Design review: an antibody Fv against a bacterial CSD domain-containing protein

The target is a bacterial CSD domain-containing protein, with this sequence: MQNGTIKRLVMEKGFGFITPDDKSILPAGKEDLFFHNSGVVEGTIDALKEGQRVSFEVDNSDPVKGIKAVSVKGE

The starting Fv, with its heavy chain (HC) and light chain (LC) each numbered sequentially, is: VH: EVKLVESGGGLVQPGGSRKLSCAASGFTYSYGLMAWVRQAPGKGPEWVAFIILNADVKYYADTVTGRFTISRENAKNTLYLEMSSLRSEDTAMYYCARTDYSTSSGTFTVYWGQGTSVTVSS VL: DVVMTQTPLSLPVSLGDQASISCRSSQSLLDRRGDNLLHWYLQKPGQSPKLLIYKASTRASGVPDRFSGSGSGTDFTLKISRVEAEDLGVYFCSQSFGQFDTFGGGTKLEIK

Predicted structure:
């Protein structure tokens, strides 16, 4: 389980970005981690706000597609 | 250097099928949104389909829903548009586009390919 | 779908003139963060569209400051303070507020 802060929401496309507390999980040259509404639990992306604290899991199951956050939940 | 190259266009009969490809290079990660945009001769551009890469979530214009499929091949960094039941109205230049979002500033950049032409004619 | 209406359809100018192009949307493009999700593109003959202005008023990288965008909600304007030959072509507004993006019908900037 990881913790972070909602950095940016692209709500019209159903995705956003999280600044993780543990920066070591990030790809080189990136400061934020992608997530999609389908990875949000206990609600939808519509209930999230930029600056909100969240918990999440890392999904790196397809390294060609890239790393993402799943099981994203507001704290 | 960011580069998008479309291929697979050509002449096709009404009711036929065609698969377009877009080879993407110069991108470090598969974060983002990729799209197909078409432009019929003498007309404005039309967003046709897009895919949110990391989530594999796809959207289609009403004019192509059920006939076109956007997809990608992860290992080749290639975007596809599979077109079926083609009509004369589908005649257009087809562009591949990619939108990269800056998380720090909220800005974005749109990259375009040169396009590949599809002509649907008897 | 969000319908985008541009006026005029054709805008004849002399080089050095100011040009003004209007774009109206069928619904507000203002999101809850206060961003207007309206973008302007220029398409020169034989080329793909290029982004000029995003979020109504922010110039894309490399776009000269003679281009400016304004407006909010449903009414938007693109202005060119002094038209140059490389500015000729067709201008499109596009919205990204709805779940699926749409373009306006275009405004052709041409020499009178």
């Amino acid at each position: 389980m990881q913790n972070g802060t909602i950095k940016r929401l692209v709500m019209e496309k159903g995705f956003g970005f999280i600044t993780p507390d543990d920066k070591s999980i990030l790809p080189a040259g990136k400061e934020d981690l992608f997530f999609h509404n389908s990875g949000v639990v206990e609600g939808t992306i519509d209930a999230l706000k930029e600056g909100q604290r969240v918990s999440f899991e890392v999904d790196n199951s397809d390294p060609v597609k890239g790393i993402k956050a799943v099981s994203v939940k507001g704290e | 250097e960011v580069k998008l190259v479309e291929s697979g266009g050509g002449l096709v009969q009404p009711g036929g099928s065609r698969k377009l490809s877009c080879a993407a290079s110069g991108f470090t990660y598969s974060y983002g949104l990729m799209a197909w945009v078409r432009q019929a001769p003498g007309k404005g551009p039309e967003w046709v389909a897009f895919i949110i890469l990391n989530a594999d979530v796809k959207y289609y214009a009403d004019t192509v829903t059920g006939r076109f499929t956007i997809s990608r091949e992860n290992a080749k960094n290639t975007l596809y548009l599979e077109m079926s039941s083609l009509r004369s109205e589908d005649t257009a230049m087809y562009y591949c586009a990619r939108t990269d979002y800056s998380t720090s500033s909220g800005t974005f950049t749109v990259y375009w390919g040169q396009g590949t032409s599809v002509t649907v004619s008897s | 779908d969000v319908v985008m209406t541009q006026t005029p359809l054709s805008l004849p100018v002399s080089l050095g003139d100011q040009a003004s192009i209007s774009c109206r949307s069928s619904q507000s493009l203002l999101d809850r963060r206060g961003d207007n999700l309206l973008h302007w593109y220029l398409q020169k003959p034989g080329q793909s569209p290029k982004l000029l202005i995003y979020k109504a008023s922010t110039r894309a990288s490399g776009v000269p400051d003679r281009f400016s965008g304004s407006g909010s909600g449903t009414d938007f304007t693109l202005k060119i303070s002094r038209v140059e030959a490389e500015d000729l072509g067709v201008y499109f507004c596009s919205q990204s507020f709805g779940q699926f993006d749409t373009f306006g019908g275009g405004t052709k900037l041409e020499i009178k």

All structures and binding effects described here are computed predictions, and none has been measured.

The first step is HC N54I, in CDR-H2, and predicted binding improves. The asparagine lies against target F34 and hydrogen-bonds to the backbone of target K65. Isoleucine gives up that bond, stays on F34 and adds contact with target G66. A branched nonpolar side chain is a natural partner for an exposed phenyl ring, which may explain the gain. The neighbors also adjust: HC D56 forms a salt bridge with target K65 and HC Y59 a hydrogen bond with target H36, while HC I52 leaves target K13. The edit is carried forward in the running best.

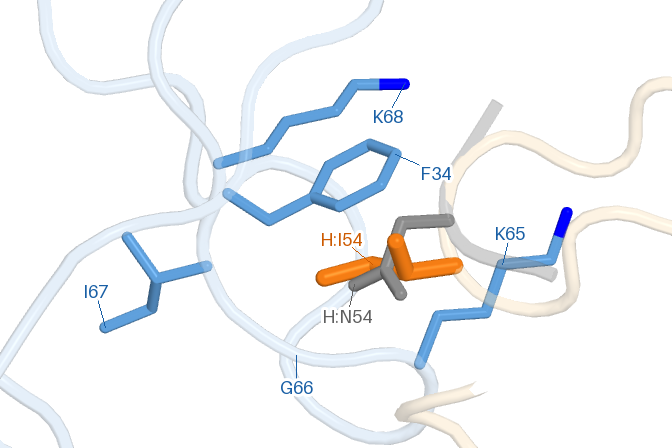
HC N54I with target F34, K65, G66, I67 and K68, showing the old side chain in gray, the new one in orange and the target's residues in blue. The close-ups each come from a single predicted structure, whose polar contacts are dashed; the discussion ignores those that don't recur across predictions.

Swapping in LC R32S, in CDR-L1, is expected to leave the Fv about as good a binder as the running best. The arginine rests against target M11 and donates a hydrogen bond to the backbone of target D46. Serine is much shorter and holds no stable contact. Since both interactions can go at no clear cost, they seem to contribute little. The edit is not kept.

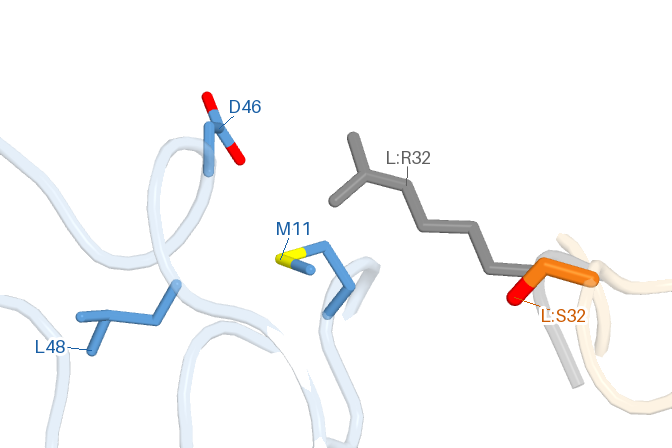
LC R32S with target M11, D46 and L48.

The HC S30G variant, edited in CDR-H1, shows essentially unchanged binding in the model. Serine touches target K65 and hydrogen-bonds to its backbone, whereas glycine only grazes target K30. HC I54 also loses its contact with target G66. A small polar group near the rim may be about as well satisfied by water as by the target, which would make its bond cheap to lose. The running best keeps serine.

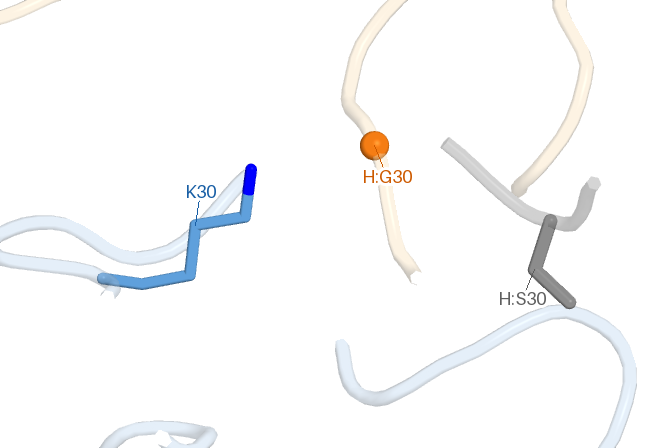
HC S30G near target K30, with the old binder superimposed on the new pose.

Next come HC T99L in CDR-H3 and LC F97T in CDR-L3, made together, and the predicted verdict is a gain. HC position 99 has no stable target contact with either side chain, and LC position 97 only brushes target E12 before and after. The changes appear elsewhere. HC Y29 settles against target P27 and K30, the backbone hydrogen bond to target R8 passes from HC S102 to HC T103, and HC Y101 leaves target F15. An indirect effect on loop shape is plausible, but direct contacts do not explain the gain, and neither edit can be credited alone. Both join the running best.

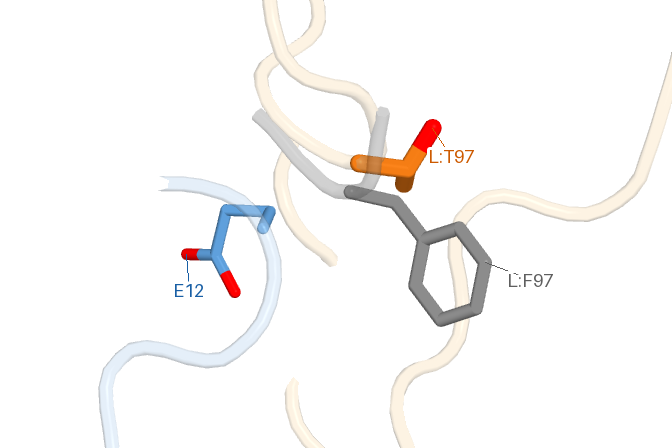
LC F97T beside target E12.

With HC D56S, in CDR-H2, predicted binding is about the same. Aspartate lies against target K65 and forms a salt bridge with it, and serine replaces this with a hydrogen bond to the same residue. A neutral polar partner appears to be enough for this lysine, perhaps because water weakens an exposed charge pair. Aspartate stays.

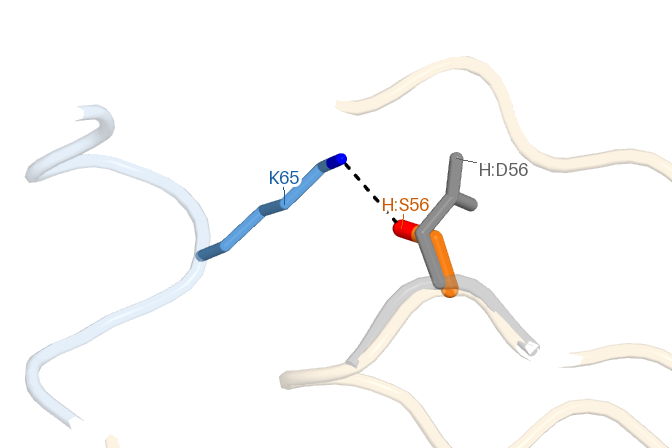
HC D56S with target K65.

Introducing HC I52M, also in CDR-H2, is predicted to make the Fv a weaker binder. Isoleucine touches both target F15 and F34. Methionine keeps F15 but trades F34 for target K13. Around it, HC W47 loses target K13 and HC T103 loses its close fit against target D32, and new hydrogen bonds to target R8 and K68 do not make up the difference. The likely lesson concerns shape: both residues are hydrophobic, but compact, branched isoleucine seems to fit the pair of rings better than a longer, flexible chain. The edit is dropped.

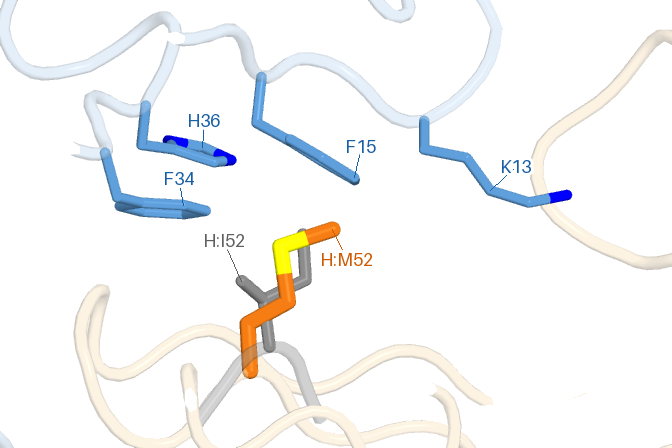
HC I52M with target K13, F15, F34 and H36.

The variant combining HC D56Q and HC T103K shows reduced binding in the model. Glutamine gives up the salt bridge to target K65 and only skims that residue and target D62. In CDR-H3, threonine sits against target F17 and D32 and hydrogen-bonds to D32. Lysine keeps F17 and the backbone bond to target R8, forms a salt bridge with D32, and lies along target K7 and R8, bringing positive charge to an already basic patch. Meanwhile HC Y29 loses target P27, and HC Y31 loses target K30 and its bond to the D32 backbone. The earlier serine at HC 56 suggests that losing the K65 salt bridge is not enough to explain this, but either new side chain could be responsible. Neither is kept.

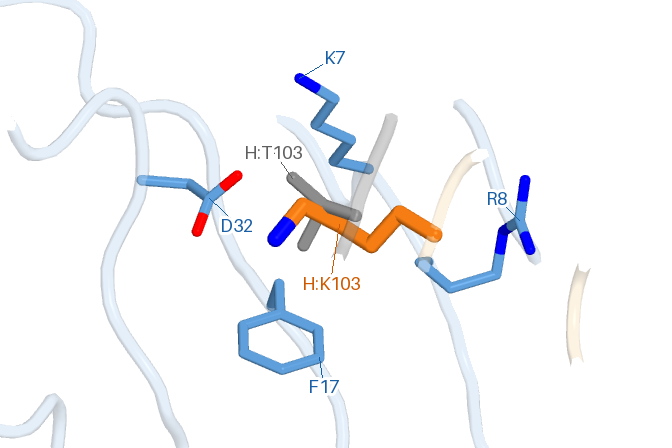
HC T103K with target K7, R8, F17 and D32.

For HC Y31F in CDR-H1 together with LC D101M in CDR-L3, the computed verdict is a loss. The tyrosine touches target F17, K30, D32 and F34 and hydrogen-bonds to the D32 backbone. Phenylalanine lacks only the hydroxyl, yet keeps no stable contact, which suggests that the hydroxyl helps seat the ring. Methionine, for its part, removes the salt bridge from LC D101 to target K13, and HC W47 also leaves that lysine. Polar anchors disappear on both chains at once, so the cost cannot be divided between the edits. The running best is unchanged.

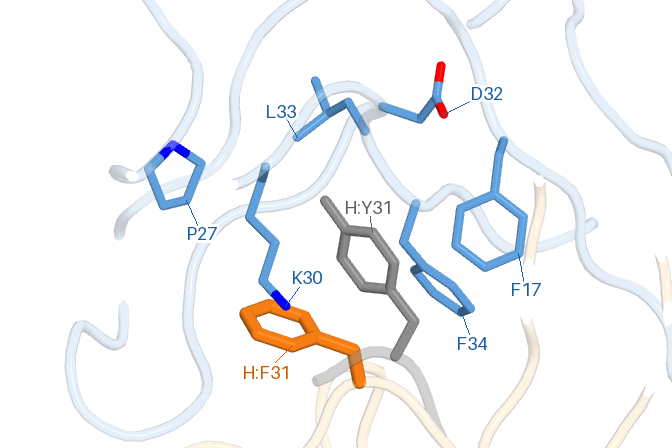
HC Y31F with target F17, P27, K30, D32, L33 and F34.

As for HC Y101F, in CDR-H3, binding is predicted to be largely unaffected. Tyrosine rests on target V10 and F17, and phenylalanine keeps both while also touching target R8. LC R33 loses its hydrogen bond to the backbone of target L9. The ring appears to do the work on this nonpolar patch, with little need for the hydroxyl. Tyrosine remains.

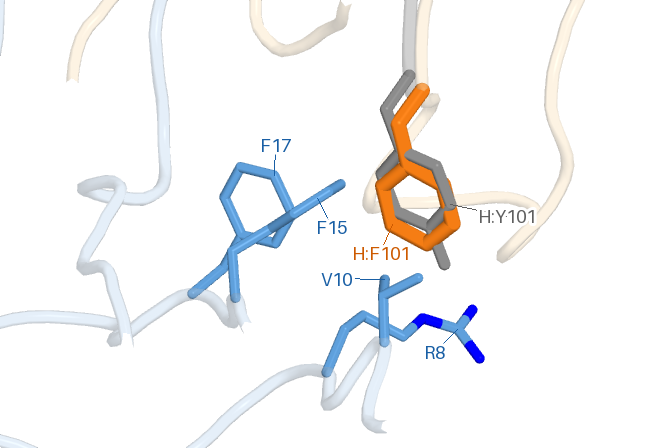
HC Y101F with target R8, V10, F15 and F17.

Putting in HC S30D should, by prediction, leave the Fv an equally good binder. In the current running best the serine only grazes target K30, and aspartate does the same, forming no salt bridge despite the opposite charge. HC I54 picks up target G66 and I67 without a clear benefit. Taken with the glycine result, this points to a tolerant position. The edit is not adopted.

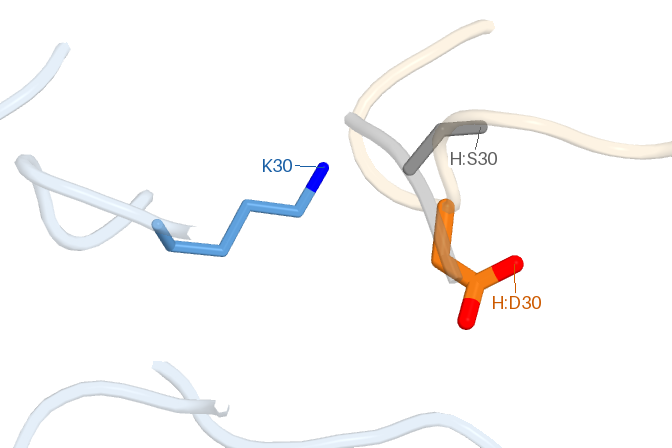
HC S30D near target K30.

The variant with HC T103K and LC R33V shows weaker predicted binding. Lysine again turns the threonine's hydrogen bond with target D32 into a salt bridge, keeping target F17 and the backbone bond to target R8. In CDR-L1, the arginine forms a salt bridge with target E50 and a hydrogen bond to the target L9 backbone, although it sits close to the like charge of R8. Valine relieves that repulsion but makes no stable contact. Losing the link to E50 may be the cost, or the lysine may be. HC T103K has now appeared in two losing pairs, which makes it suspect without isolating it. Both edits are dropped.

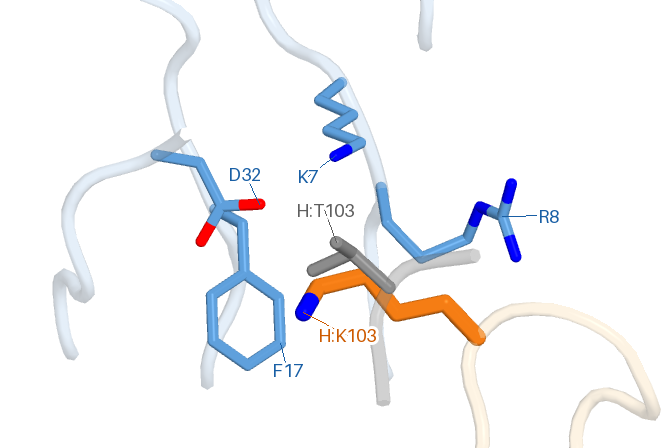
HC T103K with target K7, R8, F17 and D32.

HC Y31K is then paired with HC Y59M, in CDR-H2, and the predicted verdict is a loss. Lysine gives up the tyrosine's contacts with target F17, D32 and F34 and places a positive charge near target K30. Methionine cannot keep the hydrogen bond from HC Y59 to target H36 and has no stable contact. HC Y29 also lets go of target P27 and K30. Charge repulsion and the missing bond are both plausible causes, and this step does not separate them. Neither edit goes forward.

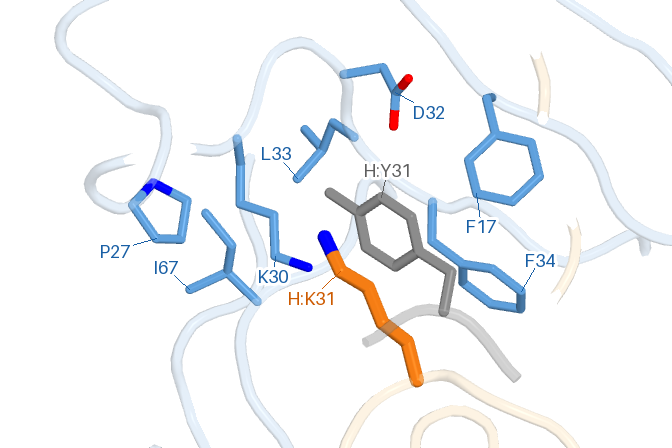
HC Y31K with target F17, P27, K30, D32, L33, F34 and I67.

When LC R32S is tried on the current running best, modelled binding is again about the same. This time the arginine has no stable target contact to lose, and serine makes none. HC T103 loosens against target D32 without clear consequence. The agreement between two backgrounds supports the view that this side chain is dispensable. Arginine stays.

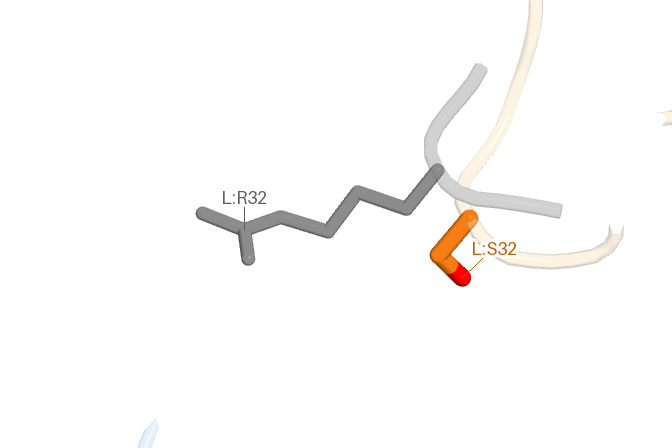
LC R32S, with no target residue close enough to be drawn.

Swapping in HC Y31E is expected to leave binding about where it is. Glutamate gives up the tyrosine's contacts with target F17, D32 and F34 and forms a salt bridge with target K30. HC Y29 loses target P27 and K30, while HC L33 gains target F15. The charge pair may compensate for the missing ring. Tyrosine is therefore replaceable here, and lost ring contacts alone need not account for the earlier losses involving phenylalanine and lysine, neither of which can pair with K30 in this way. The running best keeps tyrosine.

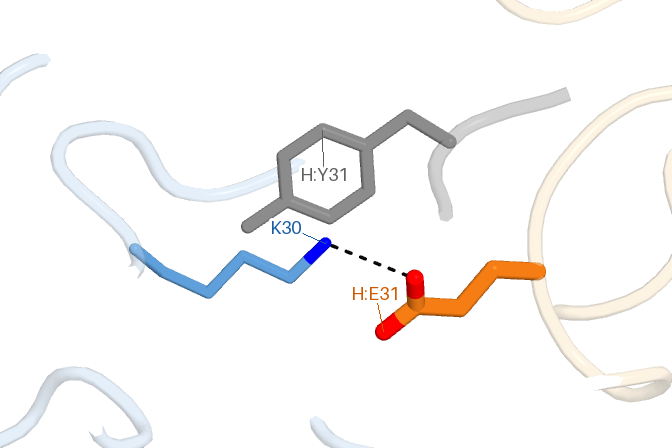
HC Y31E with target K30, with the old binder superimposed on the new pose.

The HC S102D variant, edited in CDR-H3, shows improved binding in the model. Neither serine nor aspartate holds a stable contact with the target, so contacts do not explain the gain. The loop runs past target R8, and a negative charge could help at a distance or steady the loop's shape, but both ideas are inferences. The edit is carried forward.

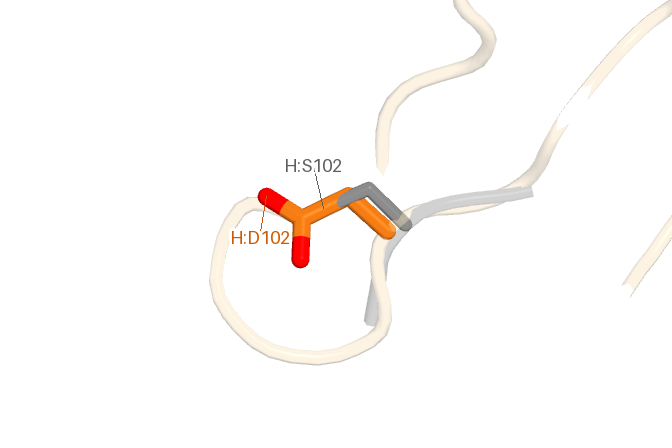
HC S102D, with no target residue close enough to be drawn.

The best design overall carries HC N54I, HC T99L, HC S102D and LC F97T. It is predicted to bind far better than the starting Fv, and its interface is modelled with confidence. Its sequence is: VH: EVKLVESGGGLVQPGGSRKLSCAASGFTYSYGLMAWVRQAPGKGPEWVAFIILIADVKYYADTVTGRFTISRENAKNTLYLEMSSLRSEDTAMYYCARLDYDTSSGTFTVYWGQGTSVTVSS VL: DVVMTQTPLSLPVSLGDQASISCRSSQSLLDRRGDNLLHWYLQKPGQSPKLLIYKASTRASGVPDRFSGSGSGTDFTLKISRVEAEDLGVYFCSQSTGQFDTFGGGTKLEIK

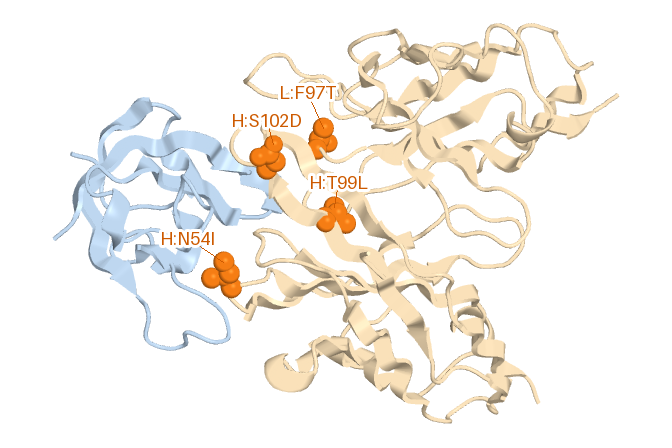
The whole final complex, with the target in pale blue, the binder in pale orange and the side chains that differ from the start as orange spheres.

The predictions favor a binder that covers the target's nonpolar strand residues V10, F15, F17 and F34 with well-fitted hydrophobic side chains. Isoleucine is preferred over methionine at HC 52 and over asparagine at HC 54, both against target F34. Either tyrosine or phenylalanine serves at HC 101, and HC F108 adds cover over target V10 and F15. At HC 31, the model accepts a tyrosine that bonds to the target D32 backbone or a glutamate that pairs with target K30.

Around that center, the favored design gives polar residues a partner: HC T103 for target D32, HC Y59 for target H36, LC R33 for target E50, and LC D101 with the CDR-L3 backbone for target K13. These side chains were changed only in pairs, so their individual worth is uncertain, but every such pair is predicted to bind worse. Caution is therefore warranted in removing them, in placing phenylalanine or lysine at HC 31, or in placing lysine at HC 103 beside target K7 and R8. HC 30 and LC 32 tolerate the replacements tried, and HC 56 accepts serine in place of aspartate. Finally, the predictions favor aspartate at HC 102 and the combination of HC L99 with LC T97, so CDR3 positions with little or no direct target contact deserve attention too.